User: The target is a DUF2188 family protein from Haloactinopolyspora alba: MGWRWQFVAADGGPVQGVDDGAGRPEAGFPTQSDAESWLGEHWRELAEAGVDAVILRQDDREVYGPMSLNPPE

The starting binder is a nanobody: QVQLQESGGGLVQPGGSLRLSCTASESISDIEIVGWYRQISGKERELVARIFIRFGFTDYSDSVKGRFTITRDNTKNTVYLQMNSLKRGDTAVYYCNAEWGEGGELKNIWGQGTQVTVSS

A model of the two together, with the target as the first chain:
Amino acid sequence: MGWRWQFVAADGGPVQGVDDGAGRPEAGFPTQSDAESWLGEHWRELAEAGVDAVILRQDDREVYGPMSLNPPE
Amino acid sequence: QVQLQESGGGLVQPGGSLRLSCTASESISDIEIVGWYRQISGKERELVARIFIRFGFTDYSDSVKGRFTITRDNTKNTVYLQMNSLKRGDTAVYYCNAEWGEGGELKNIWGQGTQVTVSS
């Protein structure tokens, strides 16, 4: 399996209607670097769409995170 | 245990420049985000600039875009805020904040702050 972002809303739940860039249905990014480059291009759009934090996953393994996209209060 | 120390504040005339430093007591590679915030007297603390350490992404408030630049020096565990074209409205206490994730939770710490005063 590939590398995928898990998106977390401010209430801790999932974020609806947001494309994670990983293709369909179970493609994932082929490398960690690809996933990270995609985030670099899209993180502002994700924040505007309601993504509060991201977690990098490889299959079921949490690689790192949460990493907030919004400033702390 | 990470601790943050700000420095570089002071008194400056309008149009002048200052460079703030935020030095972490340990390597900043464990920290995900470093940000500069300011508290103008009588107001709530607000974001000025932040940098995502792992990625190098930066984010600026509209009021400082084009005038302030946030940078990092991993060899010194230090993040800088270069402040150019300072205005009286920039007078505030400036705070450094560091953020990271641990055990599924978001964590952060604040420095003690450094005063910047822009006065004619």
């Amino acid at each position: 399996m590939g590398w995928r972002w898990q998106f977390v809303a401010a209430d801790g739940g999932p974020v609806q209607g947001v494309d994670d860039g990983a293709g369909r249905p179970e493609a994932g990014f082929p490398t960690q670097s690809d996933a990270e480059s995609w985030l670099g291009e899209h993180w502002r759009e994700l924040a505007e769409a309601g993504v509060d934090a991201v977690i990098l996953r490889q299959d079921d393994r949490e690689v790192y995170g949460p990493m907030s996209l919004n400033p702390p209060e | 245990q990470v601790q943050l120390q700000e420095s570089g504040g002071g008194l400056v005339q309008p149009g002048g420049s200052l460079r703030l430093s935020c030095t972490a007591s340990e390597s900043i590679s464990d920290i995900e985000i470093v940000g500069w915030y300011r508290q103008i007297s009588g107001k709530e603390r607000e974001l000025v600039a932040r940098i995502f350490i792992r990625f190098g992404f930066t984010d600026y408030s509209d009021s400082v875009k084009g005038r302030f630049t946030i940078t990092r020096d991993n060899t010194k565990n230090t993040v800088y805020l270069q402040m150019n074209s300072l205005k009286r409205g920039d007078t505030a206490v400036y705070y450094c904040n560091a953020e990271w994730g641990e055990g599924g939770e978001l964590k952060n710490i604040w420095g003690q702050g450094t005063q910047v005063t822009v006065s004619s």

Where do they meet?

Reply: On a helical face of the target, including Leu39, Gly40 and Trp43, and along its tail, from Tyr64 to Pro72. All structures and binding effects here are computed, not measured. Numbering runs sequentially along each chain, without an antibody scheme. Replacements are always in the binder, and the parent is the best design so far.

User: Arg50 hydrogen-bonds to the target's Leu69 backbone and touches Asn70 and Pro71, while Phe55 rests on Glu36, Leu39 and Met67. True or false: Arg50Met with Phe55Met weakens binding.

Reply: False; predicted binding is about the same, and the parent stays. Met55 keeps those partners, while Met50 loses the hydrogen bond and only grazes target Trp43. A new contact between binder Trp110 and target Pro72 may help offset the losses.

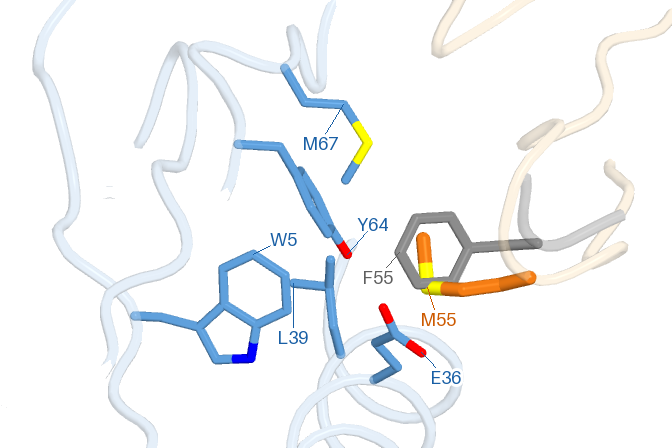
Phe55Met near target Leu39 and Met67, with the old side chain gray, the new orange and target residues blue. The close-ups each come from a single predicted structure, whose polar contacts are dashed; the text goes by what most predictions agree on, which may be fewer bonds.

User: Glu99, in CDR3, touches target Pro72. Does Glu99Gln make the binder less sticky?

Reply: No, it is predicted to be stickier, and this mutant becomes the parent. Gln99 adds a hydrogen bond to the target's Asn70 backbone, probably because its amide can donate one where a carboxylate cannot. Binder Asn97, Asn108 and Trp110 also gather on Pro72.

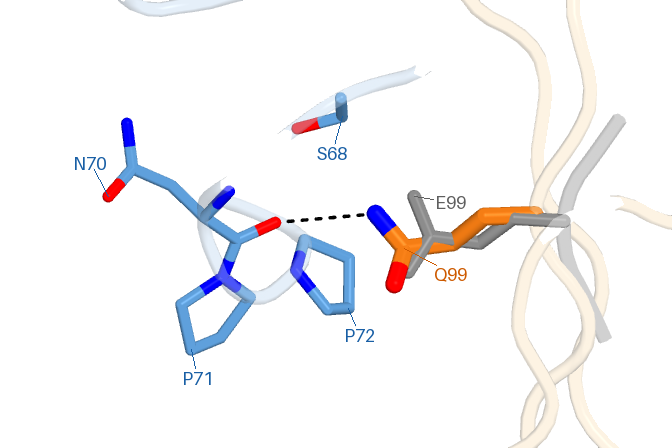
Glu99Gln beside target Asn70 and Pro72.

User: Phe57, in CDR2, lies against target Leu39, Gly40 and Trp43. Could Phe57Asn tighten the hold?

Reply: No, the predicted hold is far looser, with no reliable placement on the target. Glycine leaves an open patch on the helix, which a small polar amide probably covers poorly.

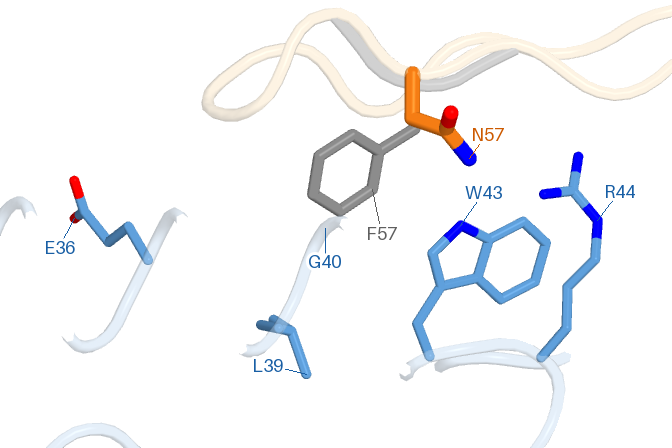
Phe57Asn laid onto the parent's pose, near target Leu39, Gly40 and Trp43.

User: Ile33 touches target Ser68, and Phe52 meets Trp43 and Met67. True or false: Ile33Leu with Phe52Met weakens binding.

Reply: True; predicted binding is much weaker, and no dependable complex emerges. Losing the ring between helix and tail may matter, but so may the altered branching at 33.

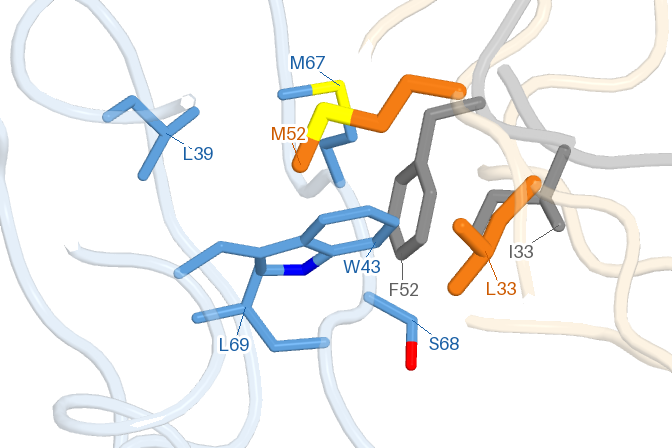
Ile33Leu and Phe52Met near target Trp43, Met67 and Ser68.

User: Does Phe57Thr, at the ring covering target Leu39, Gly40 and Trp43, make the binder less sticky?

Reply: Yes, far less in the prediction, which leaves its position uncertain. Threonine is probably too short to span that patch.

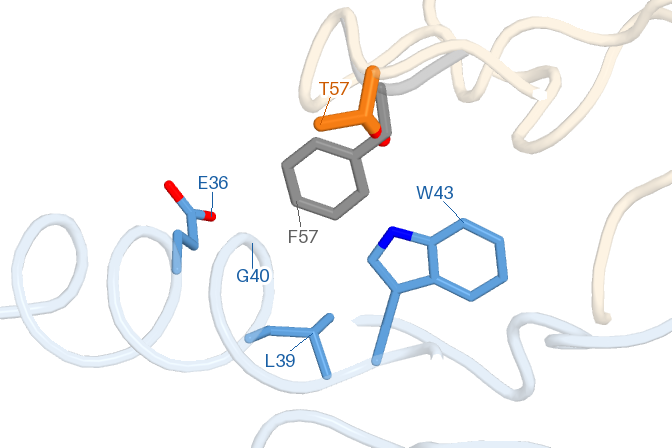
Phe57Thr laid onto the parent's pose, near target Leu39, Gly40 and Trp43.

User: Gln99 bonds to the target's Asn70 backbone and touches Pro72. Could Gln99Lys tighten the hold?

Reply: No, a much looser hold is expected, without a settled binding mode. Lysine also donates hydrogen bonds, but its longer reach and positive charge may fit badly here.

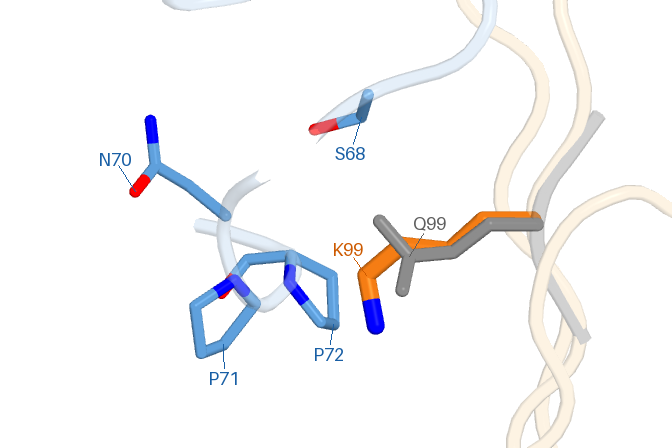
Gln99Lys laid onto the parent's pose, beside target Asn70 and Pro72.

User: Asn97 and Gln99 both touch target Pro72, with Gln99 also bonding to Asn70. True or false: Asn97Val with Gln99Phe weakens binding.

Reply: True; computed binding falls sharply, and the mutant has no convincing placement. Neither new side chain can make the amides' hydrogen bonds, a plausible cost, though their separate effects are unknown.

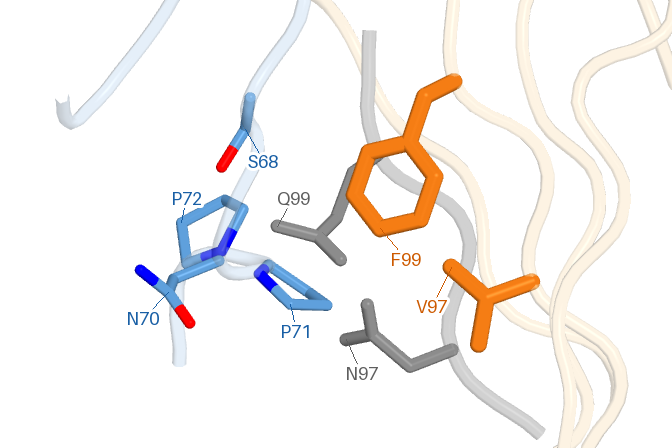
Asn97Val and Gln99Phe near target Asn70 and Pro72.

User: Gly101, in CDR3, forms a backbone-to-backbone hydrogen bond with target Pro66. Does Gly101Ser make the binder less sticky?

Reply: No, the model makes it stickier, and it is the new parent. Ser101 hydrogen-bonds to the Pro66 backbone and also nestles against that residue, while binder Ile33 eases off target Ser68. A small side chain probably adds contact and steadies the loop without crowding it.

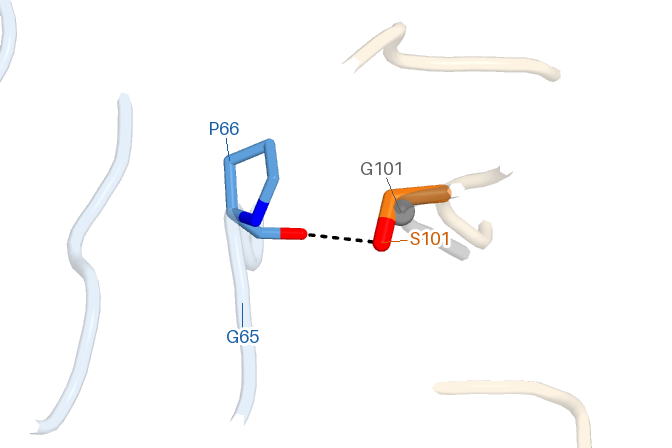
Gly101Ser beside target Gly65 and Pro66.

User: Could Phe57Trp, enlarging the ring on target Leu39, Gly40 and Trp43, tighten the hold?

Reply: No, the predicted hold is far looser. Trp57 keeps the same partners, but binder Phe55 loses target Leu39, and Ile33 returns to Ser68. The larger ring may shift how the binder sits.

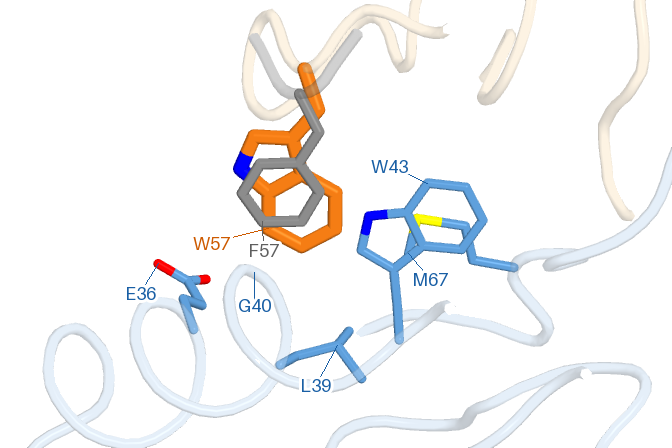
Phe57Trp near target Leu39, Gly40 and Trp43.

User: Asp30, in CDR1, has no lasting target contact, while Phe57 covers the helix. True or false: Asp30Asn with Phe57Trp binds less well than the parent.

Reply: True, much less well by prediction. Asn30 makes no lasting contact either, and the shifts seen with Trp57 alone recur. Binder Arg50 also loses target Pro71, and Leu106 loses Ser68. Removing this charge apparently offers no remedy.

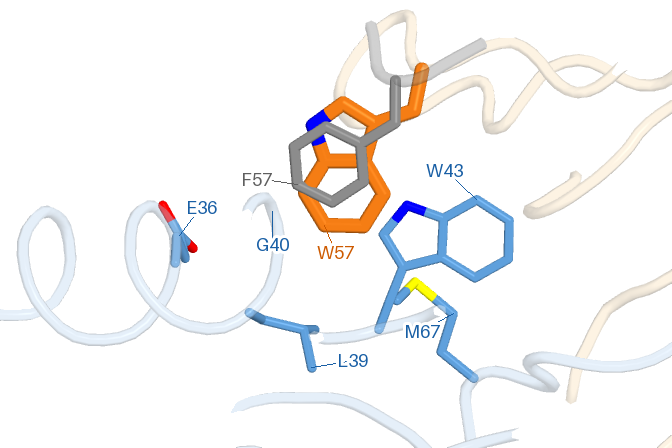
Phe57Trp from the mutant also carrying Asp30Asn, near target Leu39 and Trp43.

User: Phe55, in CDR2, contacts target Glu36, Leu39, Tyr64 and Met67. Does Phe55Asn make the binder less sticky?

Reply: Yes, it is expected to be far less sticky, with no reliable pose. Since methionine is tolerated in the earlier double mutant, this site probably needs nonpolar bulk more than a ring.

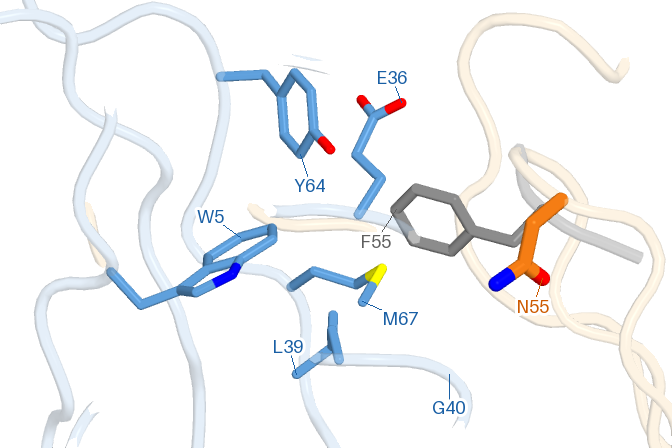
Phe55Asn laid onto the parent's pose, among target Glu36, Leu39, Tyr64 and Met67.

User: Ser101 bonds to target Pro66 and rests against it, while Gly104 just brushes it. Could Ser101Thr with Gly104Phe tighten the hold?

Reply: No, the modelled hold is much looser and the placement uncertain. Both replacements add bulk near Pro66, so either could crowd it, and losing glycine may also strain the loop.

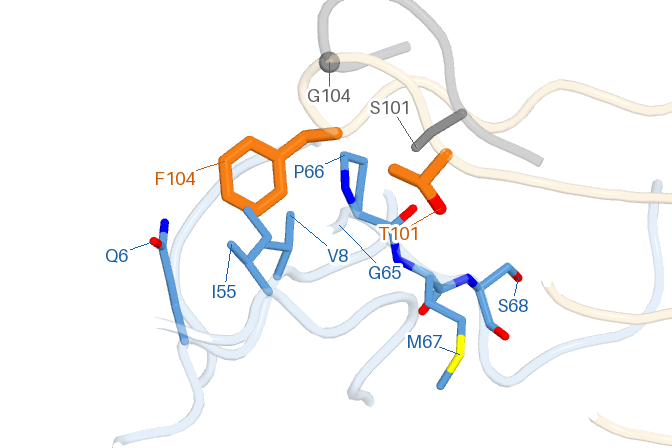
Ser101Thr and Gly104Phe laid onto the parent's pose, near target Gly65, Pro66 and Met67.

User: Ile31, in CDR1, makes no consistent target contact, while Phe57 lies on the helix. True or false: Ile31Leu with Phe57Trp weakens binding.

Reply: True; predicted binding is far weaker. Leu31 stays out of the interface, and Trp57 keeps the helix contacts. Again binder Phe55 loses Leu39 and Ile33 meets Ser68, suggesting that Leu31 changes little.

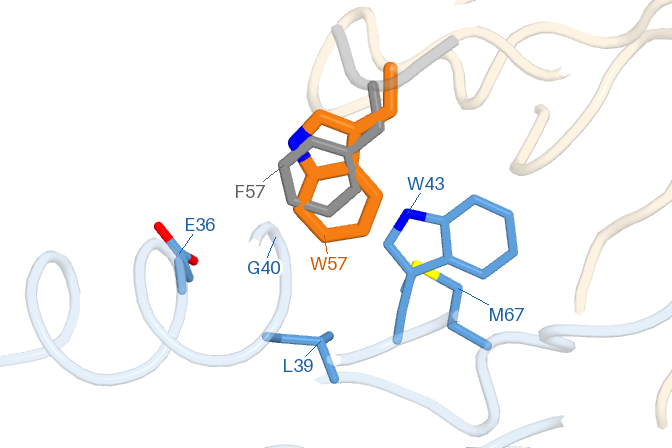
Phe57Trp from the mutant also carrying Ile31Leu, near target Leu39 and Trp43.

User: Does Phe57Tyr, adding a hydroxyl to the ring on target Leu39, Gly40 and Trp43, make the binder less sticky?

Reply: Yes, far less in the computation, which finds no trustworthy complex. The hydroxyl may clash or be buried without a partner, so being aromatic seems insufficient.

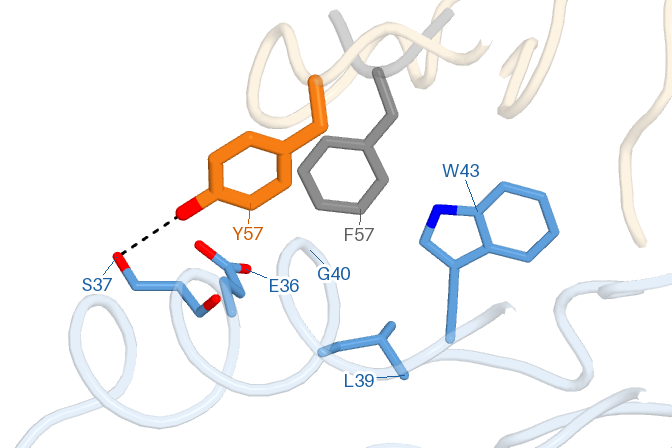
Phe57Tyr laid onto the parent's pose, near target Glu36, Ser37, Gly40 and Trp43.

User: Ile33, in CDR1, only skims target Ser68, and Phe57 covers Leu39, Gly40 and Trp43. Could Ile33Val with Phe57Trp tighten the hold?

Reply: Yes, the predicted hold is far tighter, and this mutant becomes the parent. Trp57 covers the same residues, binder Phe55 again loses Leu39, and Val33 only skims Ser68. Phe57Trp alone fares badly on the same parent, so Val33 makes the difference. In the other Trp57 mutants Ile33 presses on Ser68, and trimming a methyl group may let the binder settle with the larger ring. The contacts hardly explain so large a gain, and Val33 is untested alone.

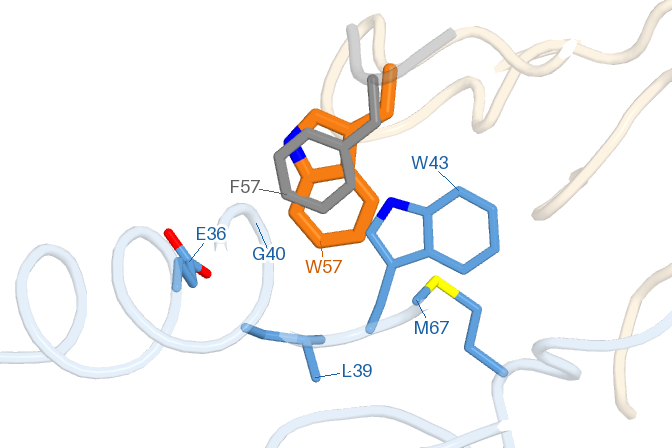
Phe57Trp from the mutant also carrying Ile33Val, near target Leu39, Gly40 and Trp43.

User: Ser101 still touches target Pro66 and bonds to its backbone. True or false: Ser101Met weakens binding.

Reply: True; much weaker binding is predicted, with no secure pose. Methionine lacks the hydroxyl and is probably too long for a spot that accepts glycine and serine.

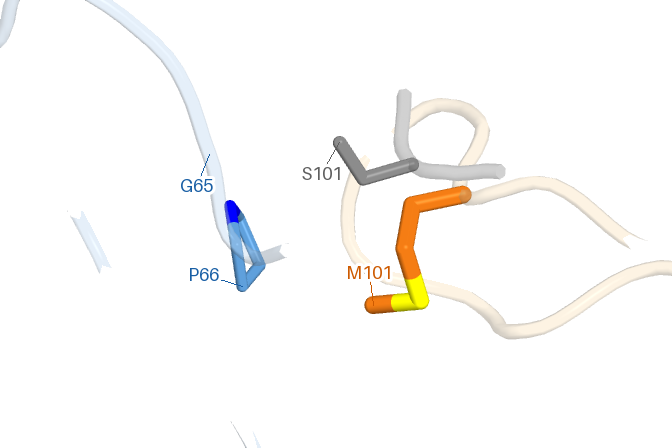
Ser101Met beside target Gly65 and Pro66.

User: Phe52 meets target Trp43, Met67 and Leu69, and Gly104 grazes Pro66. Does Phe52Tyr with Gly104Lys make the binder less sticky?

Reply: Yes, predicted stickiness drops steeply, and the placement is unresolved. A hydroxyl among nonpolar residues could be responsible, as could a long, charged side chain replacing the loop's glycine.

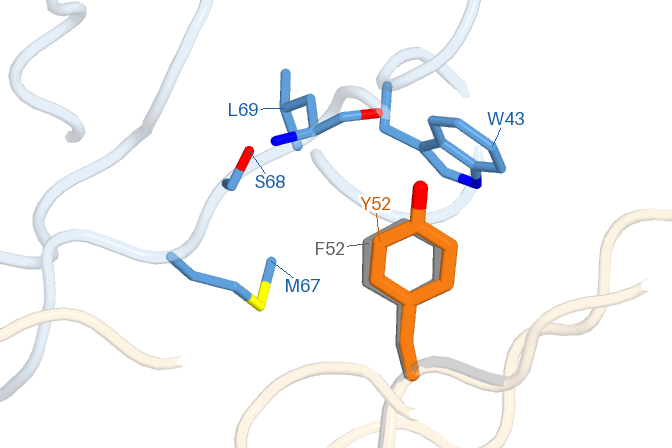
Phe52Tyr laid onto the parent's pose, near target Trp43, Met67 and Leu69.

User: Which design is best overall?

Reply: The one carrying Ile33Val, Phe57Trp, Glu99Gln and Gly101Ser. It has a confidently modelled interface and is predicted to bind far better than the start: QVQLQESGGGLVQPGGSLRLSCTASESISDIEVVGWYRQISGKERELVARIFIRFGWTDYSDSVKGRFTITRDNTKNTVYLQMNSLKRGDTAVYYCNAQWSEGGELKNIWGQGTQVTVSS

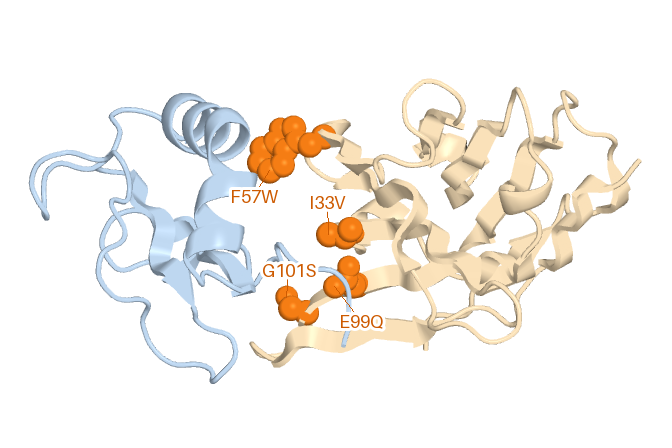
The final complex, with the target pale blue, the binder pale orange and side chains differing from the start as orange spheres.

User: What does this target want from a binder?

Reply: The predictions favor nonpolar cover over the target's helix and Met67: phenylalanine at binder position 52, phenylalanine or perhaps methionine at 55, and at 57 phenylalanine or, better, tryptophan paired with Val33. Beside them, binder Thr58 and Asp59 engage target Arg44 through a backbone hydrogen bond and a salt bridge.

Along the tail they favor neutral hydrogen bonds to the target's backbone, from Gln99 to Asn70 and from the small Ser101 to Pro66. Binder Arg50 bonds to Leu69 too but seems replaceable, while Tyr37, Asn97, Asn108 and Trp110 surround target Pro72.

They disfavor asparagine at 55, small polar residues or tyrosine at 57, Trp57 alongside Ile33, lysine at 99 and methionine at 101. Changing Phe52 or enlarging Gly104 also looks risky, though that evidence comes only from double mutants.